The target is a DUF1289 domain-containing protein.

Target sequence: MSSQRIKTPCVGLCSTVYGDLVCRGCKRFHHEVVNWNLYDAEEKRAVWSRLEQLLAQVMAVKLEVFDAARLRLQLEQRQIRFVPEQSPYCWAYQLIARGSRLINQIEAYGVALLPEFRDWSLPDLRDAIDREFFLLSEAHYQRYIAPSFLQAIDR

Starting minibinder: SERERRRLFKRYLRRLIALYEAGDREEYERVLEELASRREDFSEDHMSSVRLVKEVKDFKAAAFMAEDWLDYFEDEYEDDELEALFGGDRRRRR

The predicted pose of the binder on its target:
């Protein structure tokens, strides 16, 4: 596909089949998961844009990417998969998601934990990021999405 | 084992994709039902993806979802691969 197929955000666990309105894995809304492959490129990019913005917000209160060029270089040289068009905060998330148990010194990658989190283990930080991303996504759903569905009658 | 379980699941996904490409809708549906019936042979993550593929009614969209899942499961790192990717940080084993 020219300009590359837009990858699914799915990360292997889709909790929306169990009744969640927001997937605990990819943080998409259930209707977005079911309809993903009926969406055109603009619709898929809109979903990605929201996910990236919300994730970057969560990352920014926990860490700083003080050297984005170094982070990118480290990911490329180590062949750790990431999306170059996304925010450096999203790159940092890929680093932590895959390496949380293996990274000795995250500063070598151009990332520093903010003072509140400086003594946290990276696995604990990863779990906190995931939990807060889920909560932020639920809040976004309730504020901006649910009114248009609920207004249509129930709930 | 978990490695064998992952290999078997990916084989099913490849088979579904090949059946779509051949236009064999009947065999596609049969294989999908076979996979869905093997709930005890696969992880809950695998089976949640099967439920999603079955929920999509459009044949082309369902096959593309199966392809998306195959891409995801092909991108999973094994533990030794993760250790190799981060080997520059430190050596654990040699």
């Amino acid at each position: 596909m020219s300009s590359q197929r837009i990858k699914t955000p799915c990360v292997g666990l889709c909790s929306t089949v169990y009744g969640d309105l927001v997937c605990r894995g990819c943080k998409r809304f259930h209707h977005e998961v079911v309809n993903w492959n009926l969406y055109d490129a603009e619709e898929k990019r809109a979903v990605w844009s929201r996910l990236e913005q919300l994730l970057a917000q969560v990352m920014a209160v926990k860490l700083e990417v003080f050297d984005a060029a170094r982070l990118r270089l480290q990911l490329e040289q180590r062949q750790i998969r990431f999306v170059p068009e996304q925010s450096p905060y999203c790159w940092a998330y890929q680093l932590i998601a895959r390496g949380s148990r293996l990274i000795n010194q995250i500063e070598a990658y151009g990332v520093a934990l903010l003072p509140e989190f400086r003594d946290w283990s990276l696995p604990d930080l990863r779990d906190a990021i995931d939990r807060e991303f889920f909560l932020l996504s639920e809040a976004h759903y309730q504020r901006y999405i649910a009114p248009s569905f609920l207004q249509a009658i129930d709930r | 084992s978990e490695r064998e379980r992952r290999r078997l699941f990916k084989r099913y996904l490849r088979r579904l994709i090949a059946l779509y490409e051949a236009g064999d809708r009947e065999e596609y549906e049969r294989v999908l039902e076979e996979l869905a019936s093997r709930r005890e042979d696969f992880s809950e993550d695998h089976m949640s993806s099967v439920r999603l593929v079955k929920e999509v009614k459009d044949f082309k969209a369902a096959a593309f979802m199966a392809e998306d899942w195959l891409d995801y499961f092909e991108d999973e790192y094994e533990d030794d691969e993760l250790e190799a990717l981060f080997g520059g940080d430190r050596r654990r084993r040699r």

All structures and binding outcomes here are computer predictions, not measurements.

## Variant 1: R51Y

R51Y makes predicted binding stronger. The starting binder has no reliable placement on the target, whereas this variant docks with Y51, in helix 3, against target V17. An aromatic ring plausibly suits that nonpolar side chain better than a charged arginine does. This variant becomes the running best.

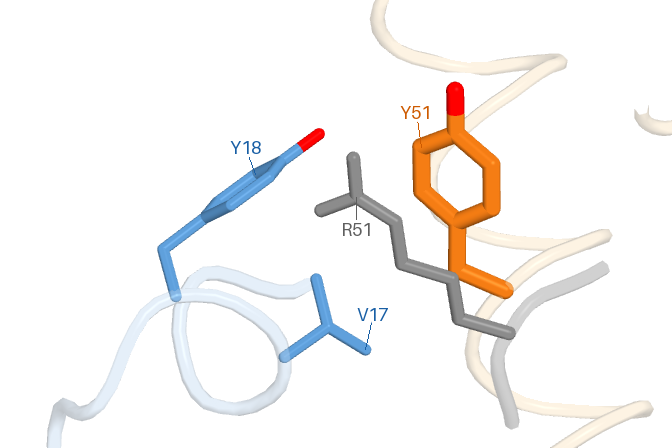
R51Y beside target V17 and Y18, with the old side chain gray, the new one orange and target residues blue. These views use one predicted model apiece and draw its polar contacts as dashes; the discussion ignores those that don't recur across predictions.

## Variant 2: D68A

With D68A, the binder is expected to bind far less strongly. In helix 4, D68 forms a salt bridge with target R5, rests against target T8 and hydrogen-bonds to target N37. Alanine can make neither polar interaction, which may be why the binder no longer docks convincingly. The running best keeps D68.

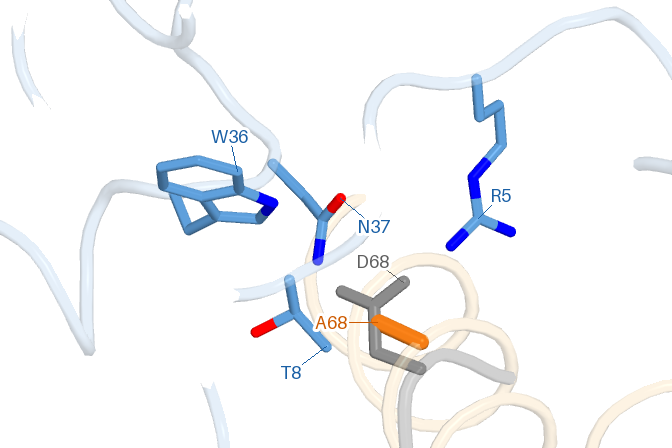
D68A, overlaid on the earlier design's pose, with target R5, T8, W36 and N37.

## Variant 3: S49Q and E55Q

S49Q with E55Q brings a predicted gain in affinity. Both lie in helix 3. S49 has no steady partner, but the longer glutamine reaches the backbone of target G12 with a hydrogen bond. Position 55 gives up its hydrogen bond to target H30 and only grazes target V17 and H30, while binder W69 loses contact with target G12. The new bond could explain the gain, although neither mutation is tested alone. Both are carried forward.

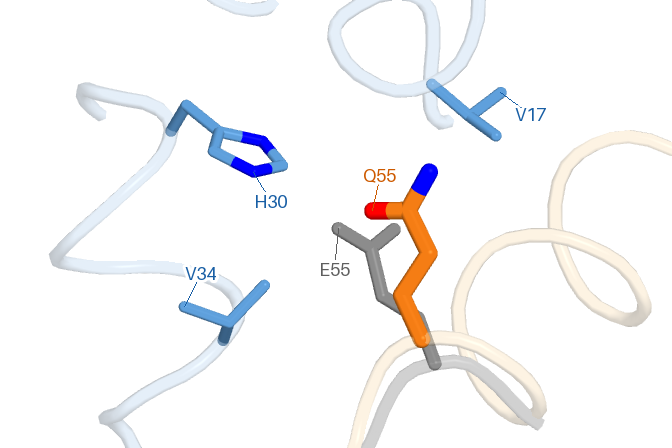
E55Q with target V17, H30 and V34.

## Variant 4: Y72S

In the running best, Y72S appears unfavorable to modelled binding. Y72, in helix 4, lies against target loop residues V11 and G12 and hydrogen-bonds to the V11 backbone. Serine merely brushes target C10, and is probably too small to cover this loop. Binder E67 also loses contact with target M1. The mutation is dropped.

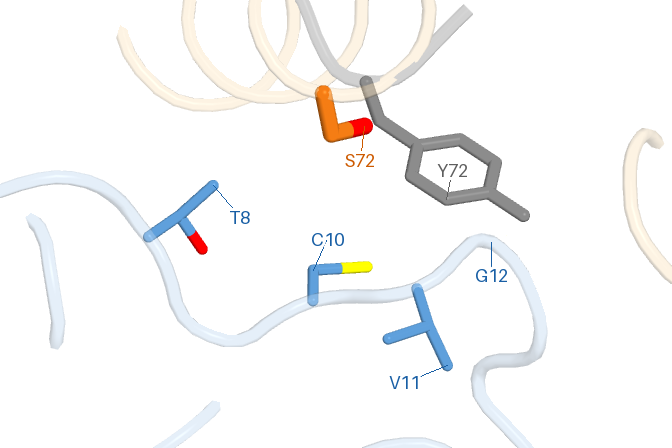
Y72S with target T8, C10, V11 and G12.

## Variant 5: L52F and Y72H

Following L52F and Y72H, the complex is predicted to be far less stable. In the running best, L52 of helix 3 nestles against target C14 and V33, and Y72 covers target V11 and G12. Phenylalanine may crowd the leucine's site, or histidine may cover the loop poorly. The variant has no trustworthy docked structure to separate these possibilities, and neither mutation is kept.

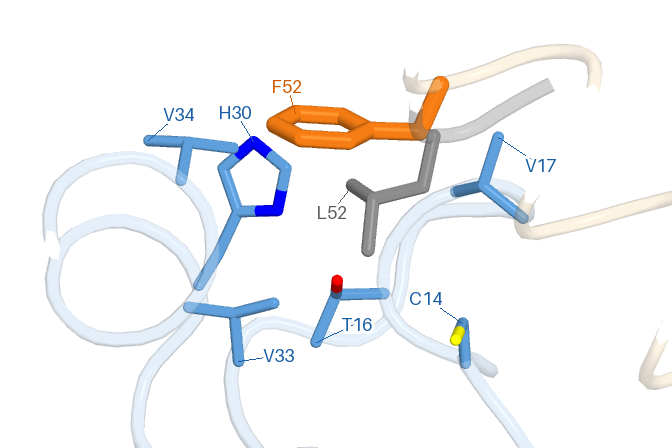
L52F, overlaid on the earlier design's pose, with target C14, T16, V17, H30, V33 and V34.

## Variant 6: D68T and D79E

D68T and D79E together weaken predicted binding. Threonine retains the contact with target T8 and the hydrogen bond to target N37, but has no charge to pair with target R5. Position 79, in helix 5, has no lasting contact either way. The missing salt bridge is thus the likelier cause, and new contacts from binder E44, S48 and Y72 do not compensate. The running best stands.

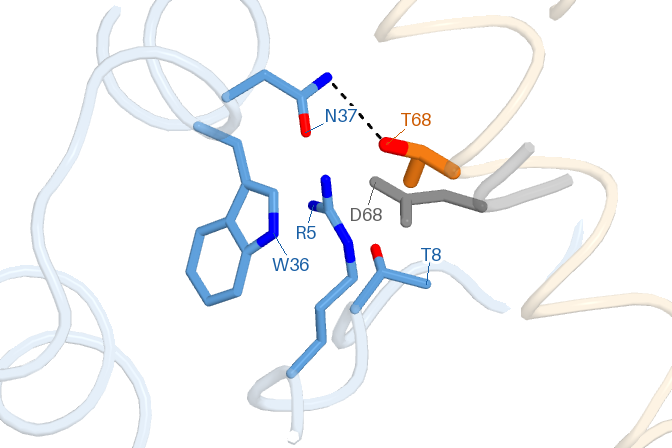
D68T with target R5, T8, W36 and N37.

## Variant 7: Y72M

With Y72M, the binder is expected to hold the target more strongly. Methionine gives up tyrosine's hydrogen bond to the target V11 backbone, yet lies along target C10, V11 and G12. Read alongside Y72S, this suggests that flexible, nonpolar coverage of the loop matters more than that bond. M72 joins the running best.

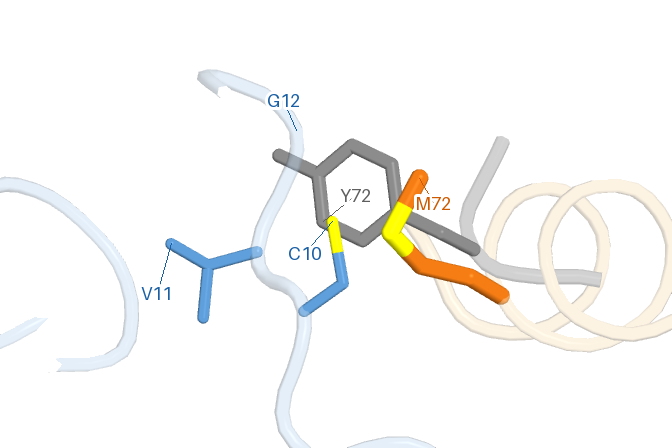
Y72M with target C10, V11 and G12.

## Variant 8: Y77P and R90V

Y77P with R90V leaves predicted affinity about level. Both are loop positions. Y77 hydrogen-bonds to the backbone of target Q79 and R81 and leans on target R81 and R98, whereas proline meets only Q79. Position 90 loses a glancing contact with target N104.

Binder M72 and D75 lose contacts too, but binder E76, L82 and L85 engage target R98, L102 and R78, respectively. These shifts may cancel out. Neither mutation is adopted.

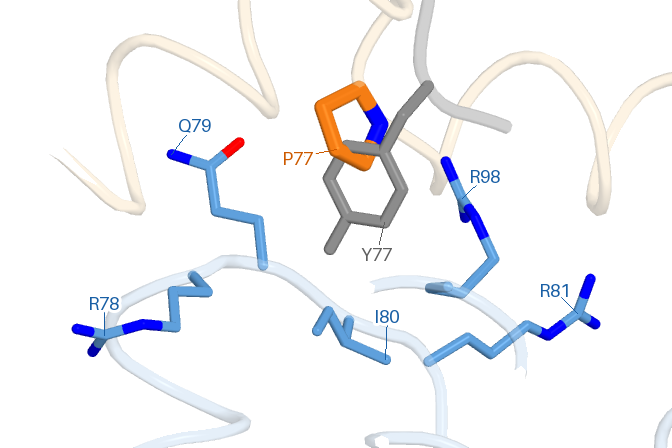
Y77P with target R78, Q79, I80, R81 and R98.

## Variant 9: D45R

D45R seems inconsequential for computed binding. In helix 3, D45 sits against target G12 and L13. Arginine keeps the G12 contact and exchanges L13 for a hydrogen bond to the target V11 backbone, while binder Q49 settles against G12. The trade looks roughly even, and D45 stays.

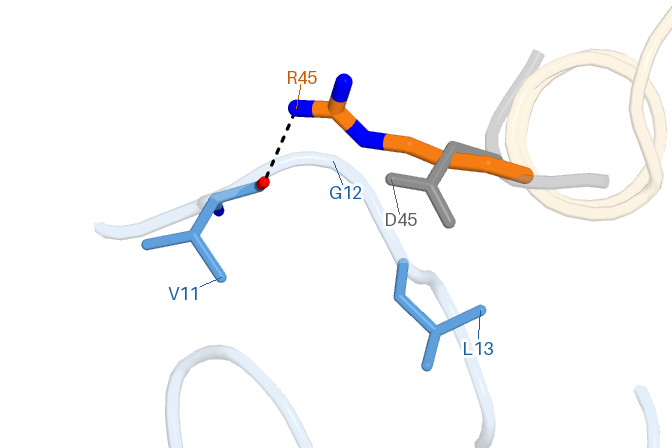
D45R with target V11, G12 and L13.

## Variant 10: Y77F and F86Y

After Y77F and F86Y, the modelled complex is less stable. Without its hydroxyl, position 77 loses its hydrogen bonds to target Q79 and R81 and touches only target R98. The backbone hydrogen bond of binder D75 also moves from R81 to R98.

F86, in helix 5, occupies a largely hydrophobic patch formed by target I80, L95, R98, G99, L102, I103 and Y109. Tyrosine adds hydrogen bonds to the L95 and G99 backbone but loses R98 and Y109. Burying a hydroxyl means stripping it of water, so new bonds need not be a net benefit. Either mutation could be responsible, and both are discarded.

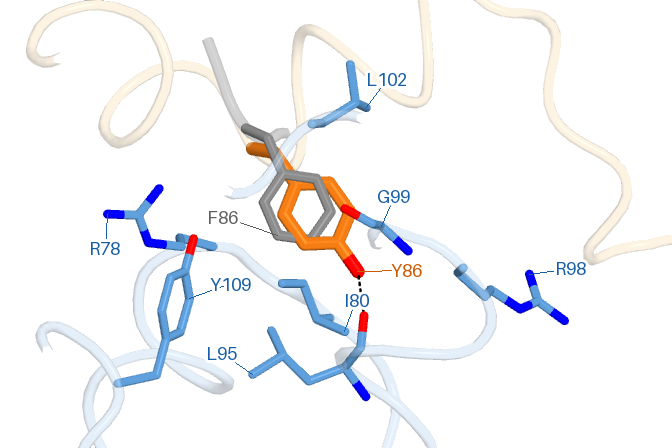
F86Y with target R78, I80, L95, R98, G99, L102 and Y109.

## Variant 11: F64L and F73W

F64L and F73W, both in helix 4, strengthen predicted binding. Leucine touches target N37, as phenylalanine does. F73 has no consistent partner, but the larger tryptophan reaches target G12. Elsewhere, binder E44 meets target L13 and binder E76 forms a salt bridge with target R98. Fuller coverage of the target loop may help, though the credit belongs to the pair. Both enter the running best.

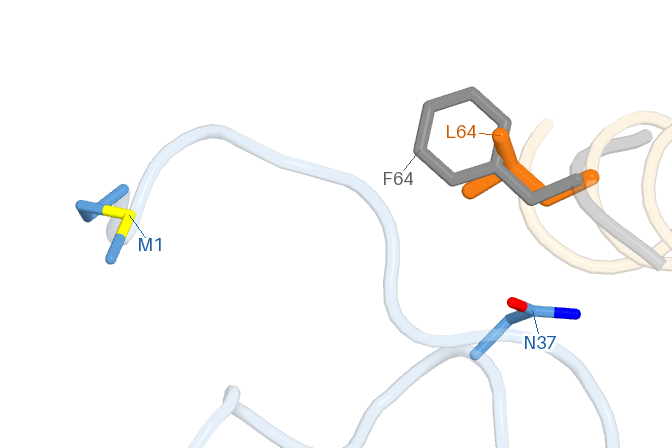
F64L with target M1 and N37.

## Variant 12: D45R and Y77P

Given D45R and Y77P, the binder is predicted to bind less strongly. R45 hydrogen-bonds to the backbone of target V11 and G12, while P77 forfeits tyrosine's bonds and only skims target R98. Binder E44, Q49 and W73 lose contacts with target G12 or L13, though binder A61, L85 and F86 gain others.

Each mutation has appeared in a neutral variant, so their cost may depend on each other or on the changed background. The running best is unchanged.

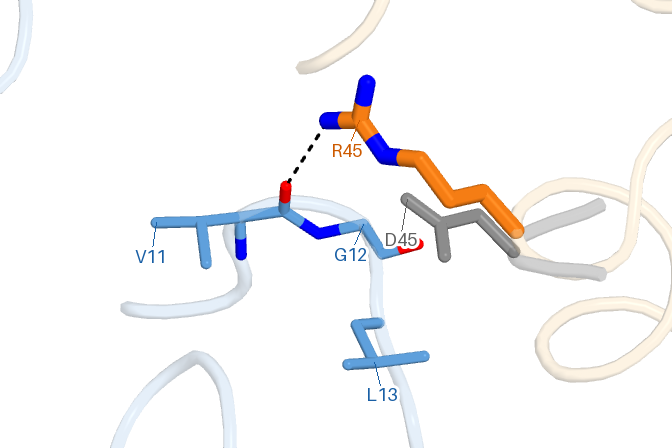
D45R with target V11, G12 and L13.

## Variant 13: S43T and D45R

S43T with D45R gives roughly the same predicted affinity. Loop position 43 makes no sustained contact before or after. R45 again trades target L13 for a bond to the target V11 backbone. Binder Q49 and W73 let go of target G12, perhaps offset by binder D58 meeting target L38 and binder A61 meeting target N37 and L38. Neither mutation is retained.

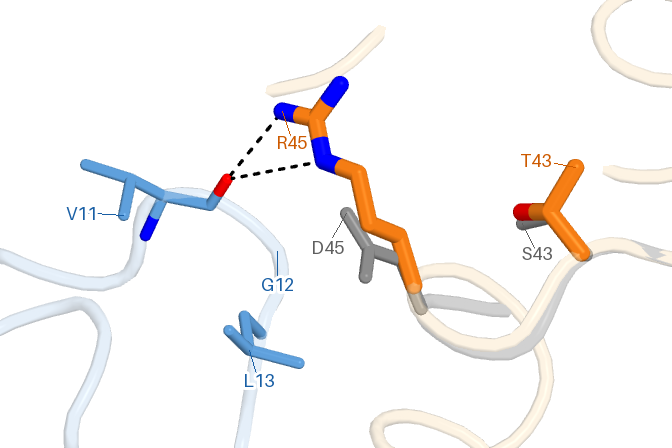
D45R and S43T with target V11, G12 and L13.

## Variant 14: E76K and R93K

The loop mutations E76K and R93K appear to make little difference to predicted binding. Reversing the charge at 76 replaces a salt bridge to target R98 with a hydrogen bond to the target V11 backbone, suggesting that this bridge is replaceable. Position 93 has no steady partner in either form. The running best remains as it is.

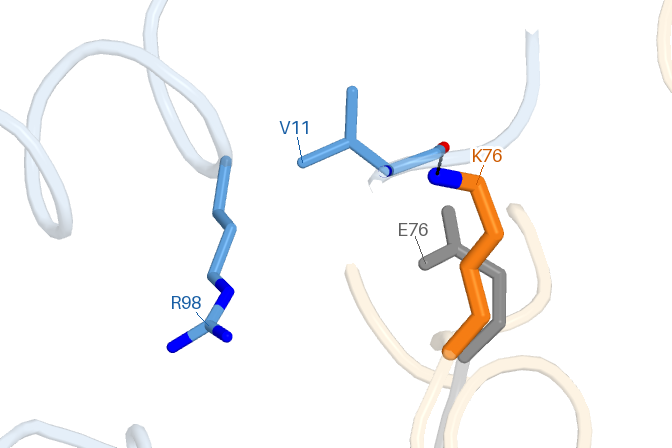
E76K with target V11 and R98.

## Variant 15: M65T and E76T

Following M65T and E76T, the computed complex is more stable. In helix 4, M65 only brushes target V33, V34 and N37, whereas threonine hydrogen-bonds to N37. Binder A61 also comes against target N37 and L38. T76 gives up the salt bridge to target R98 and finds no replacement. A closer fit around N37 plausibly outweighs that loss, although M65T is not tested alone. Both mutations are kept.

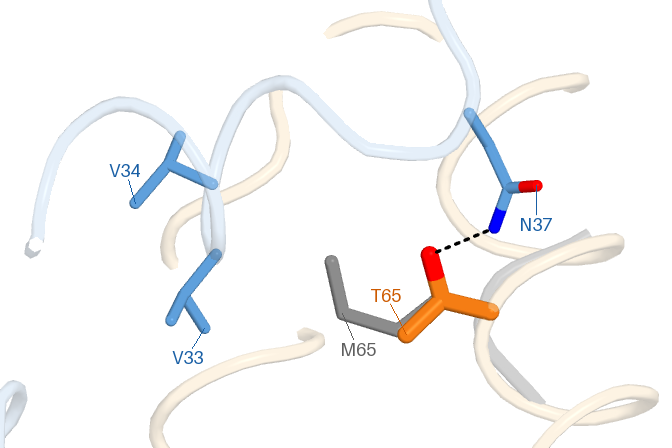
M65T with target V33, V34 and N37.

## The final design

Variant 15 is the overall best, carrying S49Q, R51Y, E55Q, F64L, M65T, Y72M, F73W and E76T. Its interface is confidently modelled, and its predicted binding is far better than that of the start.

Final sequence: SERERRRLFKRYLRRLIALYEAGDREEYERVLEELASRREDFSEDHMSQVYLVKQVKDFKAAALTAEDWLDMWEDTYEDDELEALFGGDRRRRR

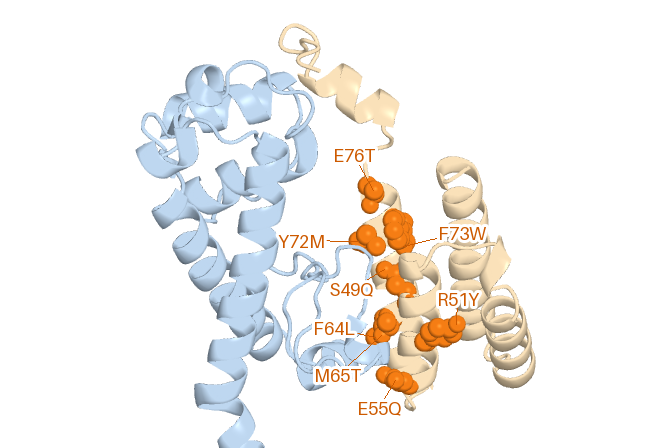
The whole final complex, with the target pale blue, the binder pale orange and side chains that differ from the start as orange spheres.

## What this target wants

The predictions favor nonpolar coverage of the target's C10 to Y18 stretch. Binder Y51 supplies an aromatic ring against target V17 and Y18, and binder L52 fits among target C14, V17, V33 and V34. Binder W69, M72 and W73 cover the target loop, while binder S48 and Q49 hydrogen-bond to its backbone.

Nearby, they favor short polar side chains: aspartate at 68 for target R5 and N37, and threonine at 65 for N37. Further along, they favor tyrosine at 77 for the backbone of target Q79 and R81, and phenylalanine at 86 for the hydrophobic patch around target L95 and L102.

The predictions argue against removing the charge at 68 or shrinking 72 to serine. The pairs L52F with Y72H, Y77F with F86Y, and D45R with Y77P are also disfavored, though individual blame is unresolved. A salt bridge from 76 appears optional, and an extra hydrogen bond may bring no gain when it costs an existing contact.